# Nanobody variants against an actinomycete ABM domain-containing protein

The target was an ABM domain-containing protein from Actinomycetes.

Target sequence: MSTSQKFVQIVDFETDRIDEMRALAEEGEQGFAGREDAPKRRLVLRDRNRPDHYLVVVEFDSYEAAMRNSESEETGKFAQRMAALCTRPPTFTDCDVVDAAEF

Starting nanobody, numbered sequentially along the chain: EVQLVESGGGVVQPGGSLRLSCAASGFKNNFHTYYWYRQAAGIERELIASIDWFDNADYVDSVKGRFTISRDNSENTMYLQMNSLRAEDTGLYYCARPRGFLWTFENATPETMQYWGQGTLVTVSS

All structures and outcomes were computed rather than measured, with each effect judged by comparing predicted interfaces.

## Step 1: F54I

The binder edit F54I, in CDR2, scored below the starting design, which remained the current lead. F54 had rested against target A83 and P89, whereas the variant could not be placed reliably. Isoleucine is also hydrophobic, so the ring's shape or reach may have mattered.

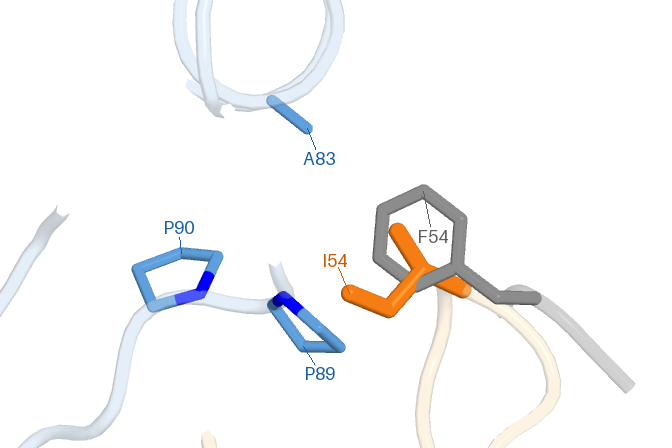
F54I beside target A83, P89 and P90, with the old side chain gray, the new one orange and target residues blue. These views use one predicted model apiece and draw its polar contacts as dashes; the discussion ignores those that don't recur across predictions.

## Step 2: F31N and F101Y

Together, F31N in CDR1 and F101Y in CDR3 were predicted to be highly deleterious. F31 had covered target A79, Q80 and A83, while F101 had met target S70, T75 and F92. No dependable pose emerged. Both edits added polarity at packing positions, and either could have been responsible.

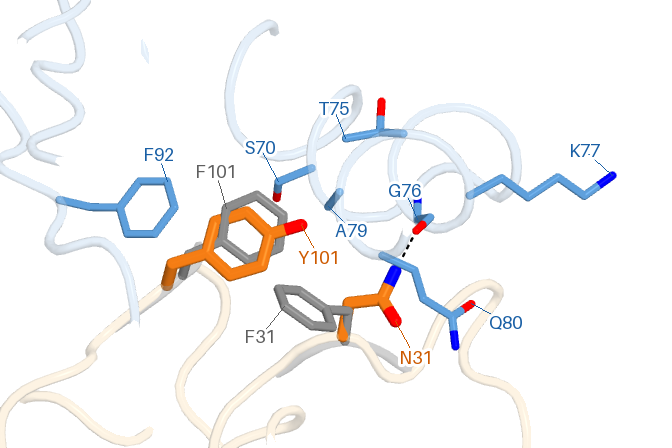
F31N and F101Y with target S70, T75, A79, Q80 and F92.

## Step 3: R99V

R99V in CDR3 was predicted to be neutral and was not kept. Valine retained the packing against target M67 but gave up salt bridges to target E64 and E71 and a backbone hydrogen bond to target S70. Binder Y115 also lost its hydrogen bond to target E71. These polar contacts apparently offered little net benefit.

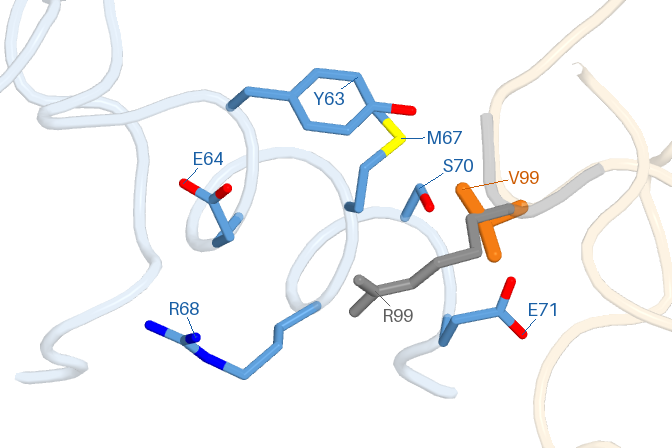
R99V among target E64, M67, S70 and E71.

## Step 4: G100Q and F101V

The modelled interaction got weaker with the CDR3 pair G100Q and F101V. G100 had only grazed target M67 and S70, beside the F101 ring, and the variant's placement was uncertain. Added bulk at 100, lost aromatic packing at 101, or both could explain this.

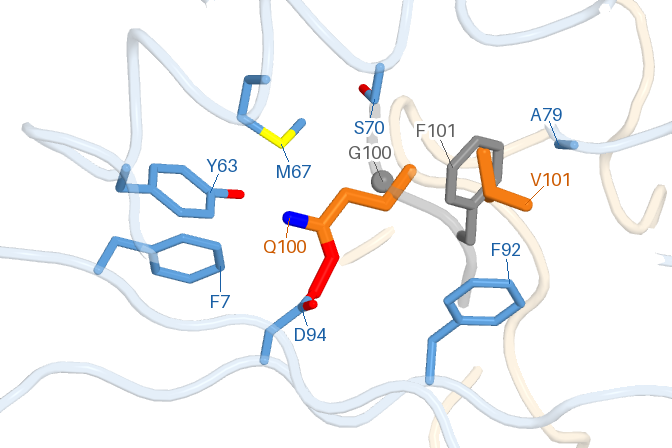
G100Q and F101V near target M67, S70, A79 and F92.

## Step 5: K28T and W103V

Combining K28T in CDR1 with W103V in CDR3 was predicted to be harmful. K28 had lain against target E73, and W103 against target F92. Shorter side chains might have forfeited these contacts, but the model settled on no clear arrangement, and the edits' effects could not be separated.

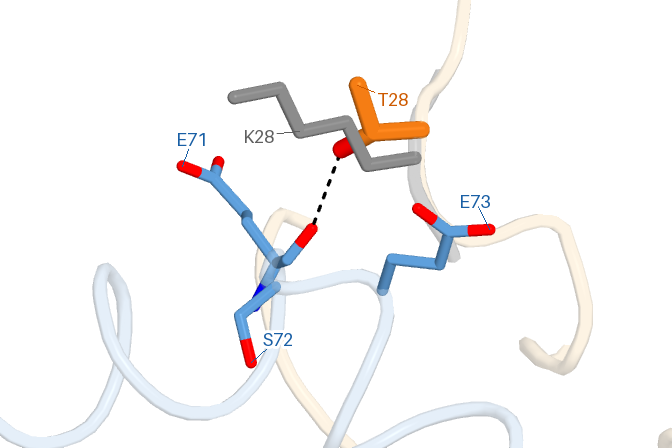
K28T beside target E71, S72 and E73.

## Step 6: F27H and R99I

F27H in CDR1 plus R99I in CDR3 scored below the current lead. F27 had made no consistent target contact, and the variant lacked a trustworthy pose. Since valine had been tolerated at 99, lost salt bridges alone seemed an insufficient explanation. Isoleucine's extra bulk or a disturbed CDR1 may have contributed.

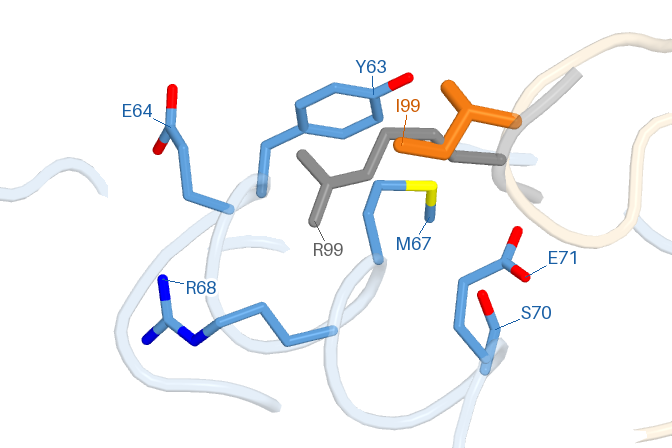
R99I among target E64, M67, S70 and E71.

## Step 7: G100I

G100I in CDR3 was predicted to diminish binding. Glycine had skimmed target M67 and S70, while the isoleucine variant had no well-defined position. As in step 4, the loop may have needed glycine's small size or backbone freedom.

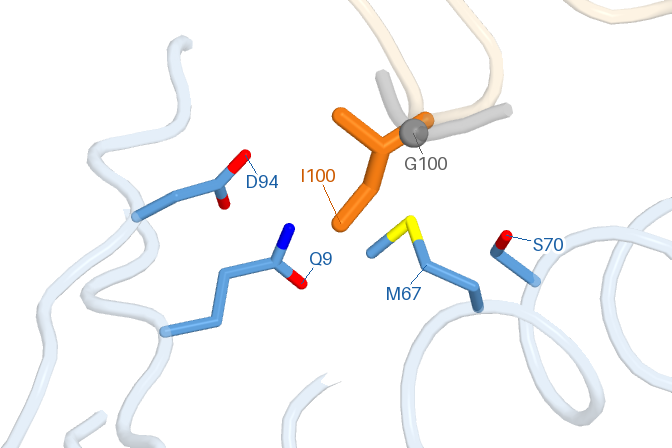
G100I near target Q9, M67, S70 and D94.

## Step 8: F31H

With F31H in CDR1, the modelled interaction got much weaker. The phenyl ring had lain along helical target residues A79, Q80 and A83, and no reliable complex was obtained with histidine. A smaller, more polar ring probably suited this alanine-bearing surface poorly.

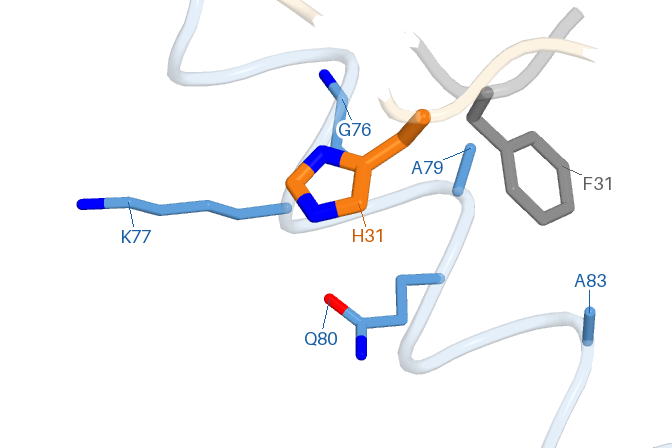
F31H against target A79, Q80 and A83.

## Step 9: W103V and Q114D

The CDR3 edits W103V and Q114D were jointly predicted to be beneficial, and both entered the current lead. Valine gave up the tryptophan's contact with target F92, and neither residue at 114 engaged the target steadily. The contacts did not explain the gain, and neither edit could be credited alone.

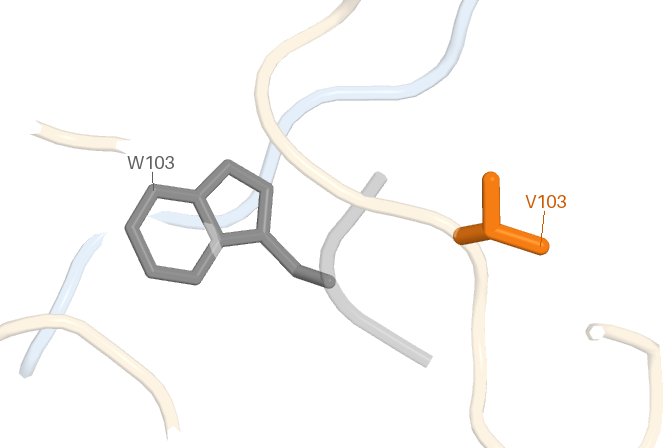
W103V, with the old binder laid onto the new pose and no target residue near enough to draw.

## Step 10: H32Q

H32Q in CDR1 scored about level with the current lead and was not retained. Histidine and glutamine each formed a hydrogen bond to the backbone of target S70, suggesting that either polar side chain could fill this role.

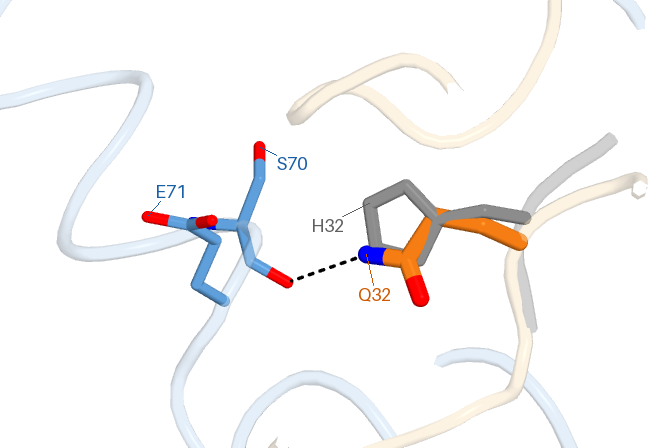
H32Q beside target S70 and E71.

## Step 11: W53F

W53F in CDR2 was predicted to boost binding and was carried forward. Phenylalanine preserved the packing against target Q80, and binder N29 gained a hydrogen bond to the backbone of target S72. The smaller ring may have let the neighbouring CDR1 settle more favorably.

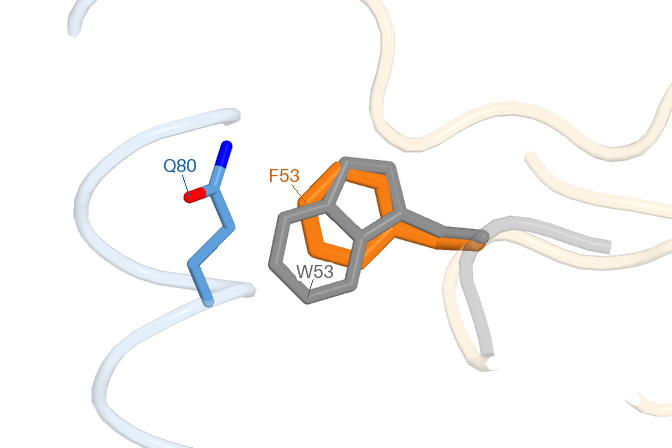
W53F beside target Q80.

## Step 12: D114F

D114F in CDR3 scored far below the current lead. Aspartate had made marginal contact with target Y63, and phenylalanine found no stable partner. Binder N29 lost its bond to the target S72 backbone, although binder R99 gained a backbone hydrogen bond to target S70. Exchanging a charge for a bulky ring may therefore have acted indirectly.

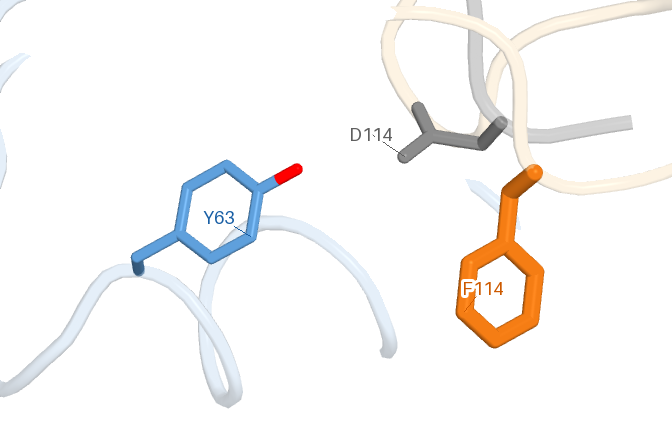
D114F near target Y63.

## Step 13: N56R

The CDR2 edit N56R was predicted to be harmless but was not adopted. Arginine leaned on target P89, which asparagine had merely brushed. Meanwhile, binder R99 came close to the similarly charged target R68, so repulsion may have offset the added packing.

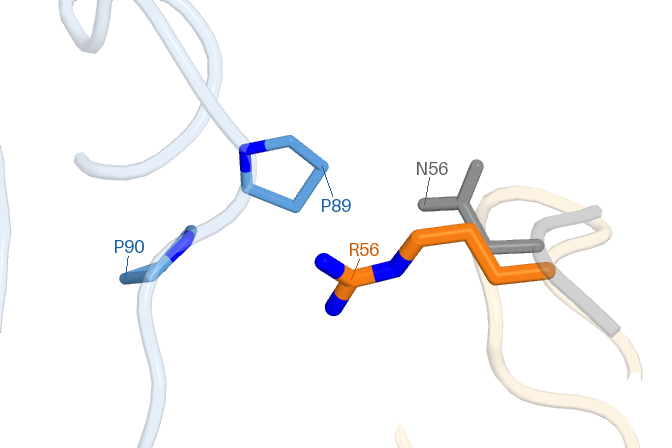
N56R beside target P89 and P90.

## Step 14: N29K

N29K in CDR1 was predicted to diminish binding sharply. Asparagine had hydrogen-bonded to the backbone of target S70 and S72 and nestled against target E71 and G76. The variant could not be positioned with confidence. Long, charged lysine probably could not reproduce the short amide's geometry, despite the acidic residues nearby.

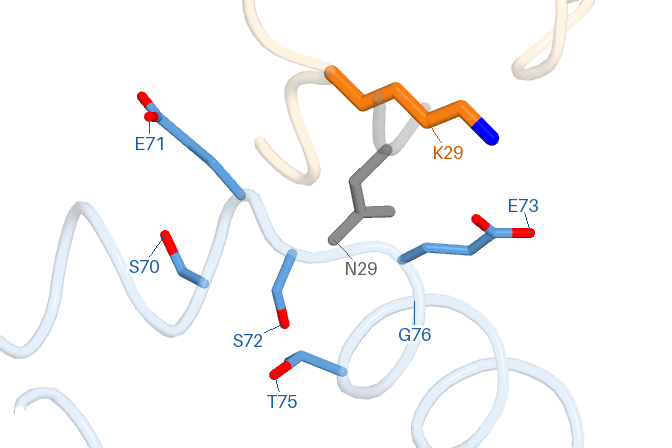
N29K among target S70, E71, S72 and G76.

## Step 15: N56S and F101Y

Pairing N56S in CDR2 with F101Y in CDR3 made the modelled interaction much weaker. N56 had scarcely reached target P89, whereas F101 had sat among target S70, T75, A79 and F92. The new contacts were unresolved. Together with step 2, this suggested that tyrosine's hydroxyl fitted poorly, although F101Y was not tested alone.

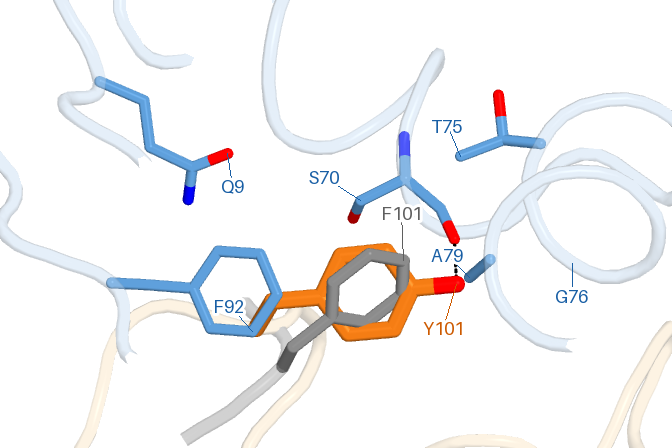
F101Y among target S70, T75, A79 and F92.

## Step 16: L102G

L102G in CDR3 scored above the current lead, and the variant took its place. Leucine had lightly touched target P90, T91 and F92. Glycine made similarly faint contact with target F92 and D94, and binder F101 lost its packing against target A79. The contacts offered no clear explanation, though added loop flexibility might have helped.

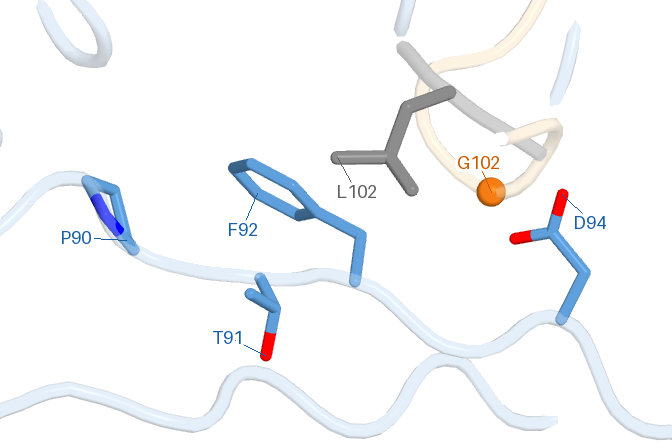
L102G near target P90, T91, F92 and D94.

## Step 17: Y115N

Y115N in CDR3 was predicted to be very harmful. Tyrosine had both lain against target E71 and hydrogen-bonded to it. Asparagine held no lasting contact, and the binder shifted on the target. The ring's reach and packing may have mattered more than the hydrogen bond, whose loss had been tolerated in step 3.

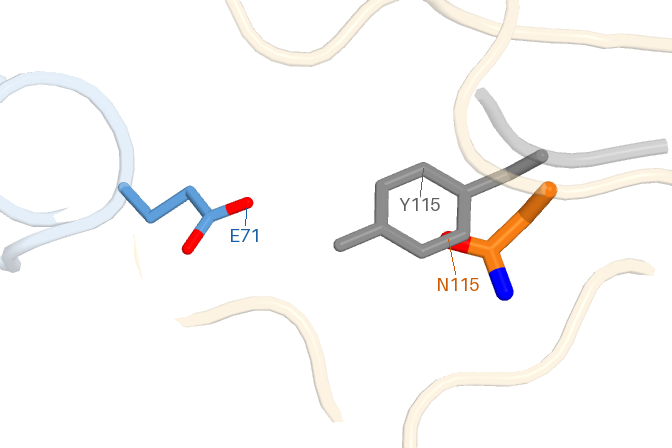
Y115N beside target E71.

## Step 18: K28T and F31Y

The CDR1 pair K28T and F31Y was predicted to be deleterious. Threonine traded packing against target E73 for a hydrogen bond to the target E71 backbone. Tyrosine kept the phenylalanine's contacts with target A79, Q80 and F92. Losing a positive charge near target E73 or adding a hydroxyl at 31 could each have been costly.

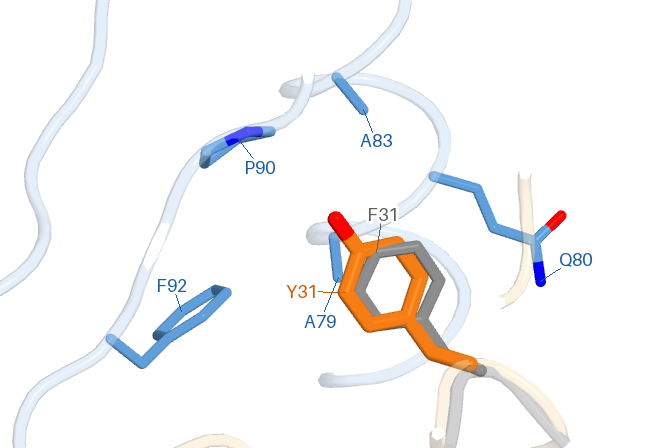
F31Y against target A79, Q80, A83 and F92.

## Step 19: N29M

N29M in CDR1 scored far below the current lead. Asparagine had hydrogen-bonded to the backbone of target S70, E71 and S72 and rested on target G76, while methionine gave no credible pose. As with lysine, loss of the compact amide was the likely cause.

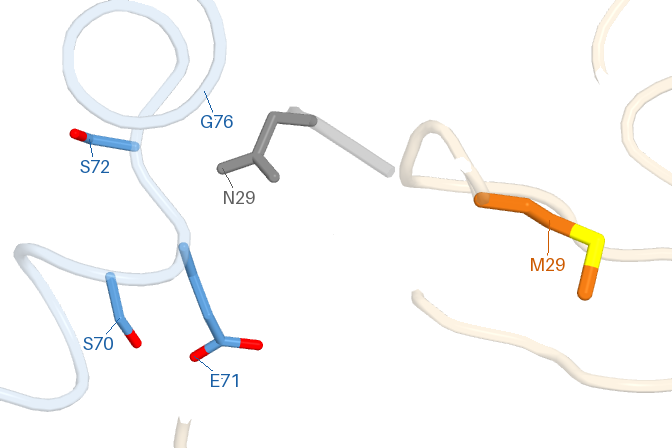
N29M laid onto the earlier design's pose, with target S70, E71, S72 and G76.

## The best design and what the target favored

The highest-ranked variant carried W53F, L102G, W103V and Q114D. It scored far above the starting design, and its interface was predicted with confidence.

Final sequence: EVQLVESGGGVVQPGGSLRLSCAASGFKNNFHTYYWYRQAAGIERELIASIDFFDNADYVDSVKGRFTISRDNSENTMYLQMNSLRAEDTGLYYCARPRGFGVTFENATPETMDYWGQGTLVTVSS

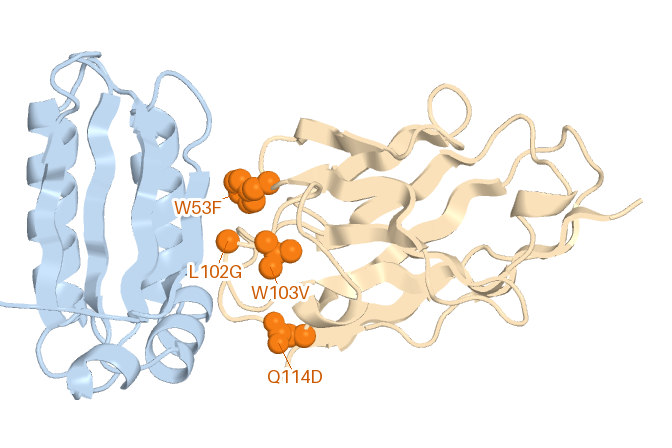
The final complex, with the target pale blue, the binder pale orange and side chains that differ from the start as orange spheres.

The predictions favored a binder that combined aromatic packing with precise hydrogen bonding on a largely helical site. Phenylalanine suited binder position 31 against target A79, Q80 and F92, position 53 against target Q80, and position 54 against target A83. It also appeared preferable at 101, against target S70, T75 and F92, although that evidence came only from paired edits. Asparagine was favored at 29 to bond with the target backbone from S70 to S72, and tyrosine at 115 to meet target E71.

Elsewhere in CDR3, the predictions favored glycine at 100 and 102, and V103 together with D114. Binder R97 formed a salt bridge with target E71, and R99 with target E64 and E71, yet valine had been tolerated at 99 in the starting design. Glutamine at 32 and arginine at 56 were likewise neutral.

The predictions argued most strongly against lysine or methionine at 29, histidine at 31, phenylalanine at 114 and asparagine at 115. They also disfavored isoleucine at 54 or 100 and, less certainly, threonine at 28 and tyrosine at 31 or 101.